# Side-chain replacements in a nanobody designed against a Kandleria flavodoxin domain

The starting design was a 115-residue nanobody (VHH), modelled with all three complementarity-determining regions (CDRs) against a flavodoxin domain-containing protein from Kandleria. All structures and outcomes described here were computed, not measured.

Starting nanobody: QLQLVESGGGLVQAGGSMRLSCAASRNFFYYSMGWHRQAPGKQRELVAKIRFEDTDYADSVKGRFTISRDNTKNTVYLQMNSLKVEDTAVYYCAARISLLRPDYWGQGTQVTVSS

Target, possibly one domain of the full protein: MNIAVVNLGKSHQIKTLADDMARQARTYMREAADFSSTEHADLLLVGFDTRFFNKKREREVFSFLSRLNREHINNVALFSVYSHSNKMMKHVVSYCQKQDLPLLRDLYSVQVSFSKELPPSVLQGGRVYVDDMVNIVNNYY

Predicted structure:
Amino acid sequence: MNIAVVNLGKSHQIKTLADDMARQARTYMREAADFSSTEHADLLLVGFDTRFFNKKREREVFSFLSRLNREHINNVALFSVYSHSNKMMKHVVSYCQKQDLPLLRDLYSVQVSFSKELPPSVLQGGRVYVDDMVNIVNNYY
Amino acid sequence: QLQLVESGGGLVQAGGSMRLSCAASRNFFYYSMGWHRQAPGKQRELVAKIRFEDTDYADSVKGRFTISRDNTKNTVYLQMNSLKVEDTAVYYCAARISLLRPDYWGQGTQVTVSS
């Protein structure tokens, strides 16, 4: 199975979560520039943070998602961290649906405090989420 | 998908205690798990929720009810102490992971508190 983890967020929190999830998937965290739209992935995990939601960040996420192609990407899973509002996740999912991207049903979206470090339980939840998404993809629906 | 089955309800006298259980069909560690209740003629209301180490309770049950979980048994509990007649309701277990789809719900278990 080909698994890719792309982190679109800038905060230490989302970078830490994405890096830990990539290790669980036996791969490495990538940035948008490091992921080719012609690259094959059975599972593409895409992370972003919505801590300081604004239209510019939303457009950057949409710009990345617009590069994806169903011929090369079999499944997309979204994960995020937020502080006060998860509105951006709703907008991103709506965009994925309108673009007919192969978005997996369950998302990993976590409210975190303004603390600088993620709680260990959030990281553990991310590892279990990765394993579950891998199992879903392996079972072929 | 995720299936939830409640148990432990029944008849209890006011001032008594009862423990509800909710068995999940698979690992729910990253879900927000909760108990809701619906009394006859009323809307369903949140009673308690737990995600990771964080718990939250409705004001009407604080200090009397405790939500907990056992991840090795895929089970969530609601310990209800100092029960009152107004706690009489059908209690539902629920799971939520995302904003995009309906919660997963159990079928409910009846709790009846008699004076």
């Amino acid at each position: 199975m080909n698994i890719a983890v792309v982190n679109l967020g800038k905060s230490h929190q989302i970078k830490t979560l994405a890096d830990d999830m990539a290790r669980q998937a036996r791969t490495y965290m990538r940035e948008a520039a490091d992921f080719s739209s012609t690259e094959h992935a059975d599972l593409l995990l895409v992370g972003f943070d919505t801590r300081f939601f604004n239209k510019k960040r939303e457009r950057e996420v949409f710009s990345f998602l617009s590069r994806l192609n169903r011929e090369h990407i079999n499944n997309v899973a979204l994960f995020s961290v937020y502080s006060h509002s998860n509105k951006m996740m709703k907008h991103v999912v709506s965009y994925c649906q309108k673009q007919d991207l192969p978005l997996l049903r369950d998302l990993y979206s976590v409210q975190v405090s303004f603390s600088k470090e993620l709680p260990p339980s959030v990281l553990q939840g991310g590892r279990v989420y990765v394993d579950d998404m891998v199992n879903i993809v392996n079972n072929y629906y | 998908q995720l299936q939830l089955v409640e148990s432990g309800g029944g008849l209890v006298q006011a001032g008594g205690s009862m423990r509800l259980s909710c068995a999940a069909s698979r690992n729910f560690f990253y879900y927000s798990m909760g108990w809701h209740r619906q009394a006859p003629g009323k809307q369903r209301e949140l009673v308690a929720k737990i995600r990771f180490e964080d718990t939250d309770y409705a004001d009407s049950v604080k200090g009397r009810f405790t939500i907990s979980r056992d991840n090795t048994k895929n089970t969530v509990y609601l310990q209800m102490n100092s029960l009152k007649v107004e706690d009489t309701a059908v209690y539902y277990c629920a799971a939520r992971i995302s904003l995009l789809r309906p919660d997963y719900w159990g079928q409910g278990t009846q709790v009846t508190v008699s004076s």

Numbering is sequential along each chain and follows no antibody scheme. In CDR1, Asn27, Phe29 and Tyr30 lay along the target helix bearing Gly125, Val128 and Asp132. Binder Arg26 formed salt bridges with target Asp106 and Asp132, and Tyr31 hydrogen-bonded to Asp106. In CDR2, Phe52 rested against target Tyr108, Ser121 and Val122, flanked by hydrogen bonds from Arg51 and Glu53. CDR3 covered the target's Arg105–Leu107 loop and reached its Asn86 and Val93.

Each step was compared with the parent sequence, meaning the best design up to that point. All replacements were in the binder.

## 1. p.Ile97Thr and p.Leu99His

Benchmarked against the parent sequence, the variant with p.Ile97Thr and p.Leu99His ranked higher for predicted binding. In CDR3, Thr97 kept isoleucine's packing against target Asp106 and added a hydrogen bond to the Leu107 backbone. His99 exchanged leucine's contact with target Asn86 for packing and a hydrogen bond with Tyr82, while binder Leu100 left target Val93. Either new polar contact may have helped, and both replacements were carried forward.

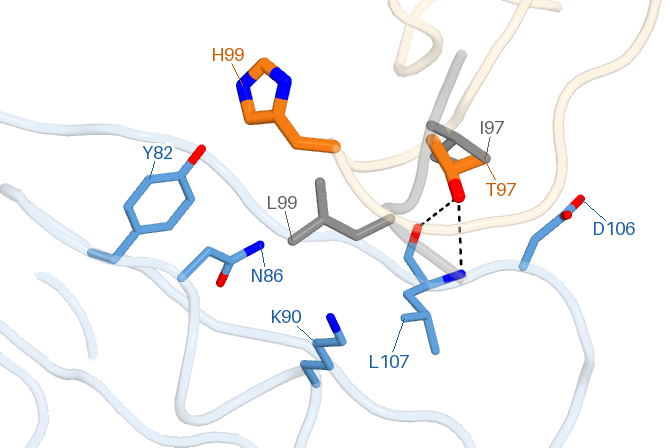
Replacements p.Ile97Thr and p.Leu99His, with old side chains gray, new ones orange, and target residues, including Tyr82, Asp106 and Leu107, blue. Here and below, any dashes link polar atoms that lie close in one sampled model; the discussion ignores those that don't recur across predictions.

## 2. p.Arg101Lys

The binder with p.Arg101Lys was predicted to roughly match the parent sequence. Arg101 in CDR3 no longer had a steady target contact, and lysine made none either. Exchanging two positive side chains that engaged nothing plausibly mattered little. The parent sequence was retained.

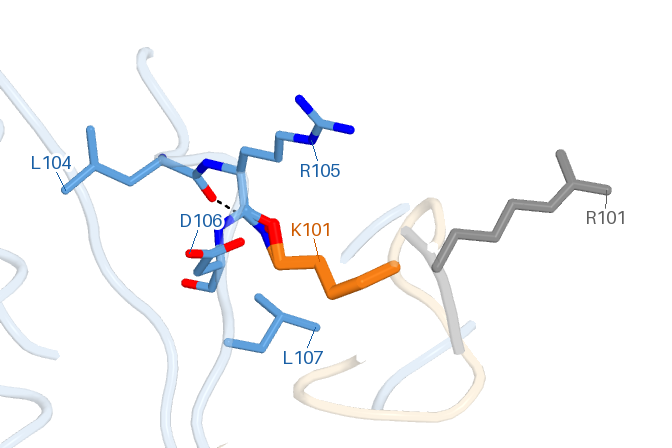
Replacement p.Arg101Lys beside target Leu104 to Leu107.

## 3. p.Tyr30Phe and p.Thr97Pro

Together, p.Tyr30Phe and p.Thr97Pro were a large predicted setback. Tyr30 in CDR1 had packed against target Tyr108 and the helix while hydrogen-bonding to Asp132, and Thr97 had bonded to the target backbone. The variant could not be placed reliably and was discarded. Losing either hydroxyl, or constraining CDR3 with proline, could have been responsible.

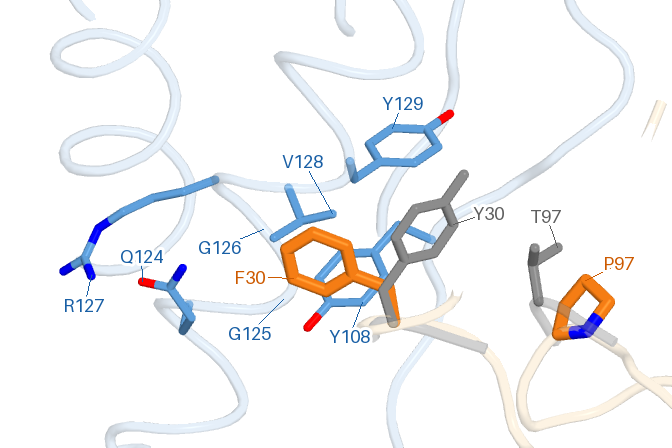
The p.Tyr30Phe and p.Thr97Pro variant laid onto the earlier pose, with target Tyr108 and Gln124 to Tyr129.

## 4. p.Asp103Glu

The p.Asp103Glu variant, set against the parent sequence, was modelled as a far weaker binder. Asp103 in CDR3 had only grazed target Arg105, yet lengthening it by one methylene left no dependable binding orientation. The contacts did not explain this, and aspartate was kept.

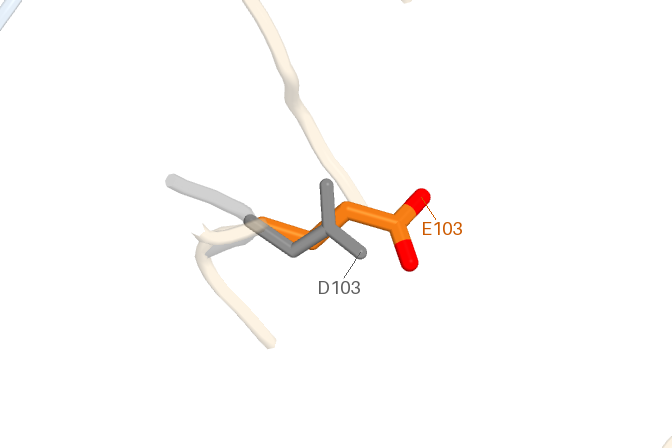
Replacement p.Asp103Glu laid onto the earlier pose, with no target residue near enough to draw.

## 5. p.Thr97Asn and p.Ser98Leu

Compared with the parent sequence, the variant with p.Thr97Asn and p.Ser98Leu ranked lower for computed binding. Asn97 preserved the hydrogen bond to the backbone of target Leu107, but packed against that residue instead of Asp106. Leu98, like serine, only brushed Leu107, so its extra bulk brought no evident packing. The hydrogen bond alone apparently did not ensure a good fit, and neither replacement was kept.

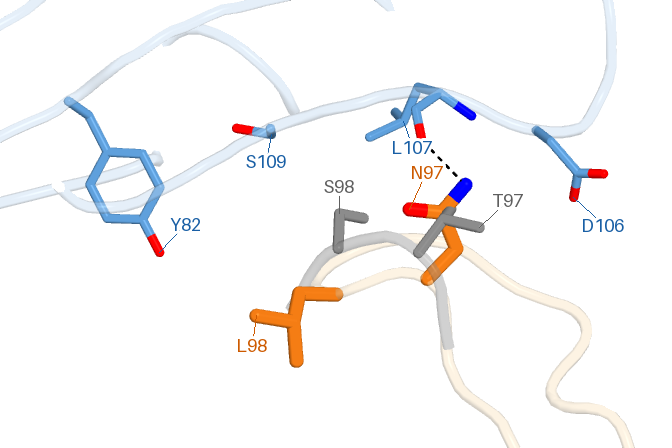
Replacements p.Thr97Asn and p.Ser98Leu with target Tyr82, Asp106, Leu107 and Ser109.

## 6. p.Asp103Trp and p.Tyr104Val

The binder with p.Asp103Trp and p.Tyr104Val was predicted to underperform the parent sequence by a wide margin. Tyr104 in CDR3 had lain against target Arg105 and hydrogen-bonded to Asp106, whereas the variant yielded no convincing complex. Valine lacks the ring and hydroxyl for those contacts, although a bulky tryptophan at the interface edge may also have disturbed the loop. Both were dropped.

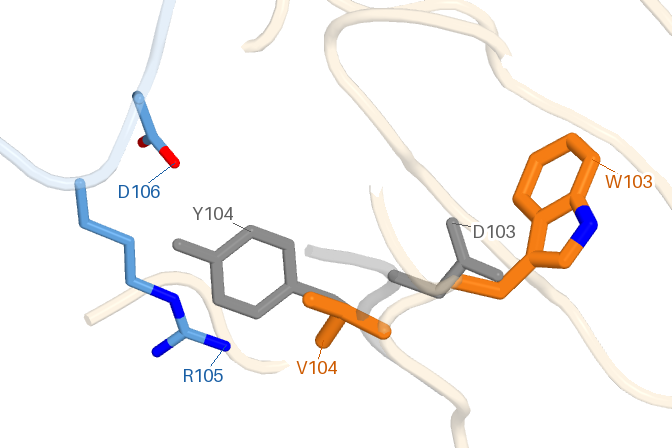
Replacements p.Asp103Trp and p.Tyr104Val laid onto the earlier pose near target Arg105 and Asp106.

## 7. p.Thr97Pro and p.Asp103Ala

Combining p.Thr97Pro with p.Asp103Ala was computed to be a major setback. The binder's placement became uncertain, and the pair was rejected. Proline has neither a hydroxyl nor a backbone NH, so it probably could not reproduce threonine's bond to target Leu107. Alanine could not be cleared, since step 4 had shown position 103 to be sensitive despite its marginal contact.

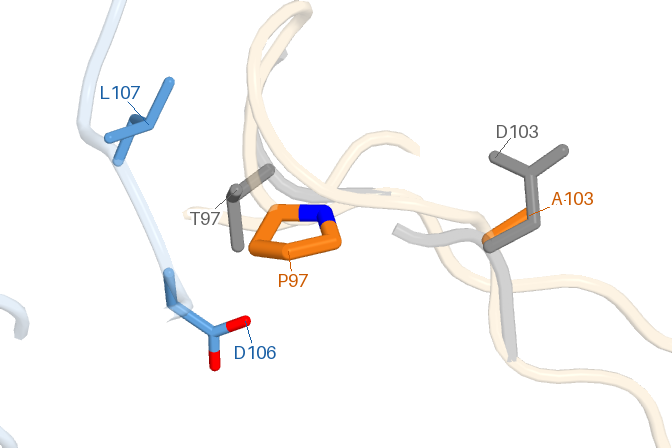
Replacements p.Thr97Pro and p.Asp103Ala laid onto the earlier pose near target Asp106 and Leu107.

## 8. p.Tyr31Phe

Set against the parent sequence, the p.Tyr31Phe variant was a stronger predicted binder. Removing this CDR1 hydroxyl ended a hydrogen bond with target Asp106, leaving only a glancing contact. In CDR3, Ser98 and Leu100 gained packing against target Leu107, and Arg101 bonded to the Arg105 backbone, although His99 lost its bond to target Tyr82. The benefit may therefore have come indirectly, through the seating of CDR3. Phe31 was carried forward.

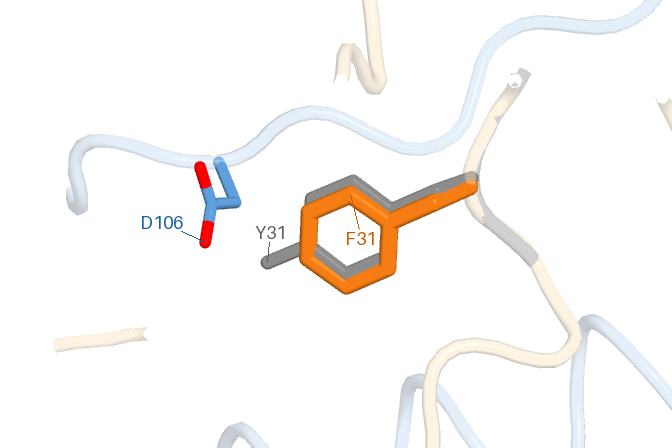
Replacement p.Tyr31Phe beside target Asp106.

## 9. p.Asn27Asp and p.Ser98Thr

Benchmarked against the parent sequence, the variant with p.Asn27Asp and p.Ser98Thr ranked far lower for predicted binding. Asn27 had contacted target Val128, and Ser98 target Leu107, but no reliable arrangement emerged for the variant. A negative charge beside nonpolar Val128, or a branched side chain crowding CDR3, might account for the loss. Neither was retained.

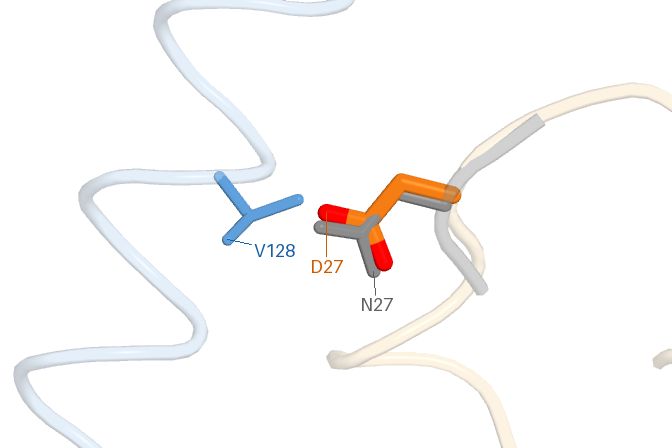
Replacement p.Asn27Asp laid onto the earlier pose beside target Val128.

## 10. p.Thr97Val

The binder with p.Thr97Val was expected to underperform the parent sequence. Valine packed against target Leu107 but lacked threonine's bond to that backbone and its contact with Asp106. A new hydrogen bond from binder Tyr104 to target Arg105 did not compensate. Because valine has nearly the same shape as threonine, the result suggested that the hydroxyl mattered. Thr97 stayed.

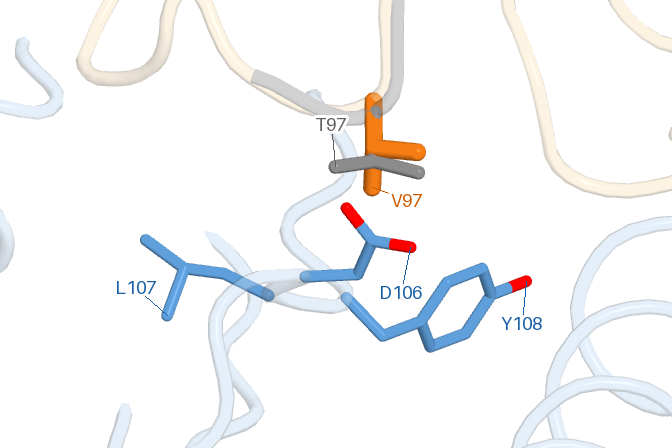
Replacement p.Thr97Val with target Asp106, Leu107 and Tyr108.

## 11. p.Phe31Tyr and p.Thr97Ile

The double reversion p.Phe31Tyr and p.Thr97Ile was modelled as a large setback. It restored the hydroxyl that had faced target Asp106 and removed the one facing Leu107, and the complex could no longer be modelled with confidence. The loss agreed with steps 8 and 10 but could not be divided between the replacements. The parent sequence stood.

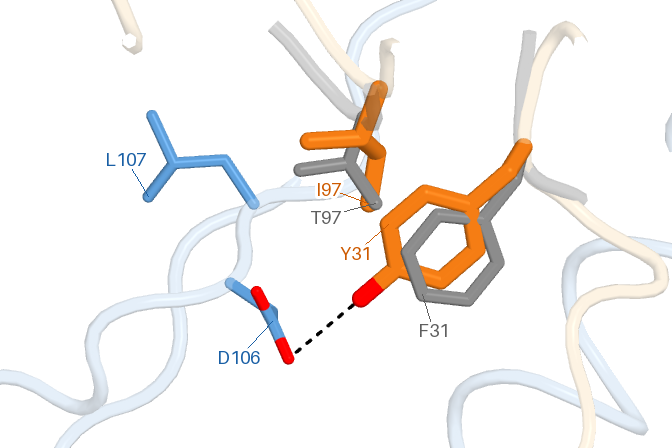
Replacements p.Phe31Tyr and p.Thr97Ile with target Asp106 and Leu107.

## 12. p.Ser98Met

The p.Ser98Met variant was computed to be a much weaker binder than the parent sequence. Serine had sat against target Leu107, whereas methionine only skimmed Asn86 and Ser109. Binder Leu100 also lost its packing with target Met89 and Lys90, and Arg101 its bond to the target backbone. The longer side chain probably displaced neighboring CDR3 residues, and it was not kept.

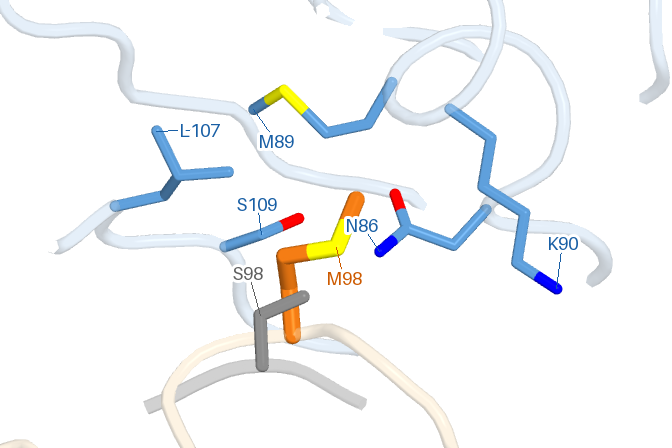
Replacement p.Ser98Met with target Asn86, Met89, Lys90, Leu107 and Ser109.

## 13. p.Phe29Gln and p.Pro102Asp

Relative to the parent sequence, the variant with p.Phe29Gln and p.Pro102Asp ranked far lower for modelled binding. Phe29 in CDR1 had covered target Ser121, Gln124, Gly125 and Val128, where glycine leaves room for a flat ring. The backbone of Pro102 in CDR3 had bonded to target Arg105. The variant had no well-defined position, perhaps through lost aromatic packing or a looser CDR3, and was discarded.

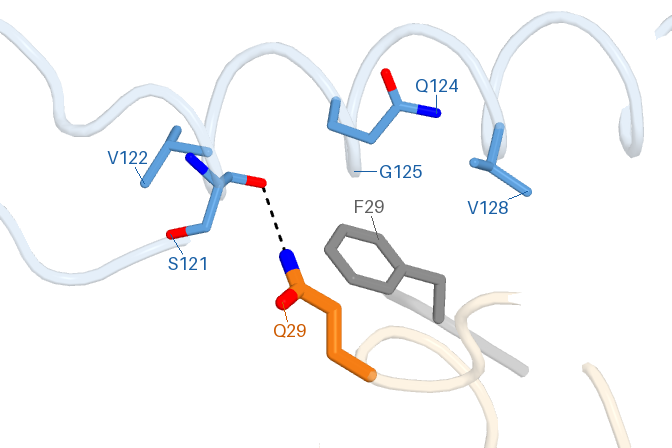
Replacement p.Phe29Gln with target Ser121, Val122, Gln124, Gly125 and Val128.

## 14. p.His99Asp and p.Arg101Lys

The binder with p.His99Asp and p.Arg101Lys was predicted to outbind the parent sequence. His99 had lacked a stable partner, whereas Asp99 hydrogen-bonded to target Tyr82, whose hydroxyl suits a carboxylate. Lys101 gave up arginine's contacts with target Arg105 and Leu107.

Elsewhere, the backbones of binder Thr97 and Asp103 gained bonds to target Ser109 and Arg105, respectively, although Asp103 approached the similarly charged target Asp106. Binder Asn27 and Phe29 left target Val128, and Ser98 left Leu107. The gain may have reflected this broader rearrangement, and both replacements were carried forward.

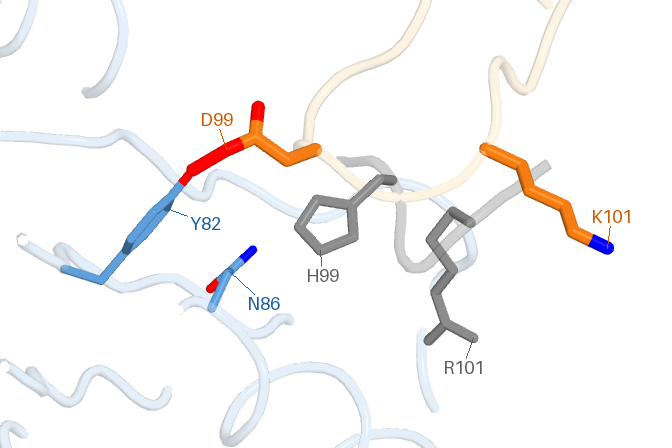
Replacements p.His99Asp and p.Arg101Lys with target Tyr82 and Asn86, the old binder laid onto the new pose.

## 15. p.Arg26Lys and p.Asp103Pro

Together, p.Arg26Lys and p.Asp103Pro were a predicted improvement. In CDR1, Lys26 kept the salt bridge to target Asp132 and packed against it, but lacked arginine's bridge to Asp106. Pro103 made no lasting contact, giving up the bond to target Arg105 but removing a negative charge near Asp106.

Binder Asn27 and Phe29 regained target Val128 and Leu100 packed against Met89, while the bonds from Thr97 to target Ser109 and from Asp99 to target Tyr82 disappeared. Reduced repulsion or better helix packing may have helped, though neither replacement was tested alone. Both were kept.

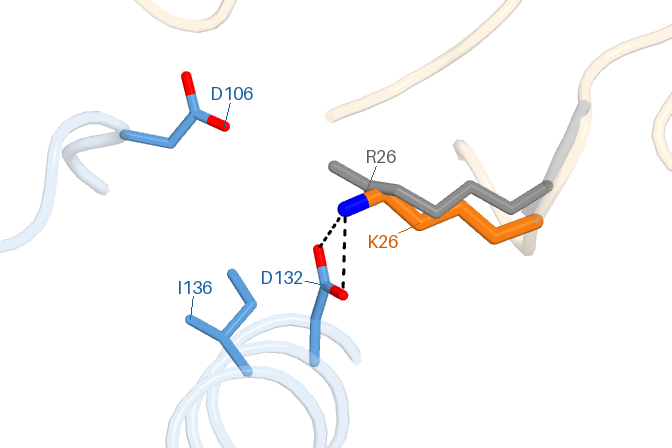
Replacement p.Arg26Lys with target Asp106, Asp132 and Ile136.

## 16. p.Thr97Met

The p.Thr97Met variant, set against the parent sequence, was a far weaker predicted binder. Methionine touched target Asp106, Leu107, Tyr108 and Tyr129 but lost the hydrogen bond to the Leu107 backbone. Binder Phe29 also left target Val128, and Tyr104 lost its bond to Arg105. Broader packing apparently could not substitute for a small polar side chain, and threonine was retained.

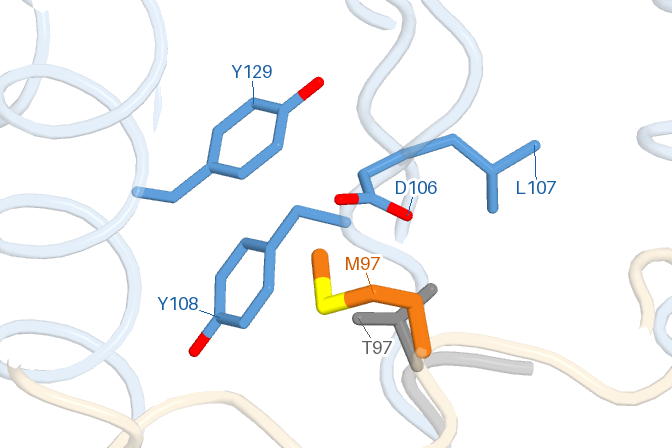
Replacement p.Thr97Met with target Asp106, Leu107, Tyr108 and Tyr129.

## The resulting design

The best design came from step 15. It ranked far above the start for predicted binding and had a confidently modelled interface. It carried p.Arg26Lys, p.Tyr31Phe, p.Ile97Thr, p.Leu99Asp, p.Arg101Lys and p.Asp103Pro.

Final nanobody: QLQLVESGGGLVQAGGSMRLSCAASKNFFYFSMGWHRQAPGKQRELVAKIRFEDTDYADSVKGRFTISRDNTKNTVYLQMNSLKVEDTAVYYCAARTSDLKPPYWGQGTQVTVSS

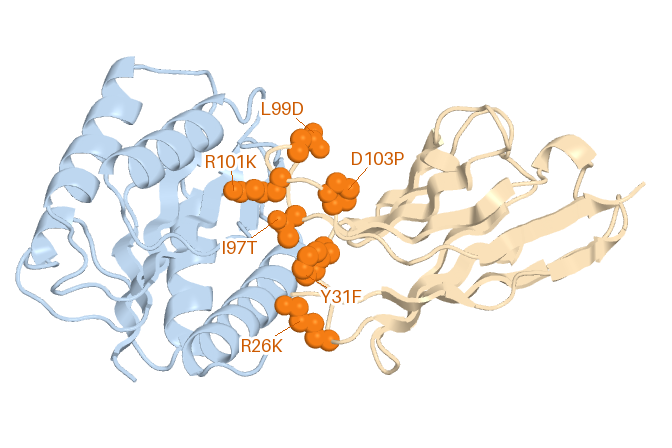
The final complex, with the target pale blue, the binder pale orange and side chains differing from the start as orange spheres.

## What the target wanted from a binder

The predictions favored designs with aromatic side chains at binder positions 29, 30 and 52, covering the target helix around Gly125 and the strand at Tyr108. Polar contacts bordered this patch: Lys26 and Tyr30 engaged target Asp132, Arg51 the Ser109 backbone, and Glu53 Ser121. These roles rested mainly on the modelled contacts, since none of these residues was replaced alone.

Along the target's Arg105–Leu107 loop, the clearest preference was for a small hydrogen-bonding threonine at binder position 97. The predictions also favored serine over methionine at 98 and phenylalanine over tyrosine at 31. Binder Pro102 and Tyr104 held the same loop, and Leu100 packed against target Met89 and Lys90. Binder Asp99, Lys101 and Pro103 each arrived in a favorable pair but had no steady final contact, so any contribution was probably indirect.

The predictions disfavored nonpolar replacements at 97, even with added packing, as well as bulk at 98 and glutamate at 103. With less certainty, because they were tested only in pairs, they also argued against a negative charge at 27 and against losing the Tyr30 hydroxyl, the proline at 102 or the aromatic rings at 29 and 104.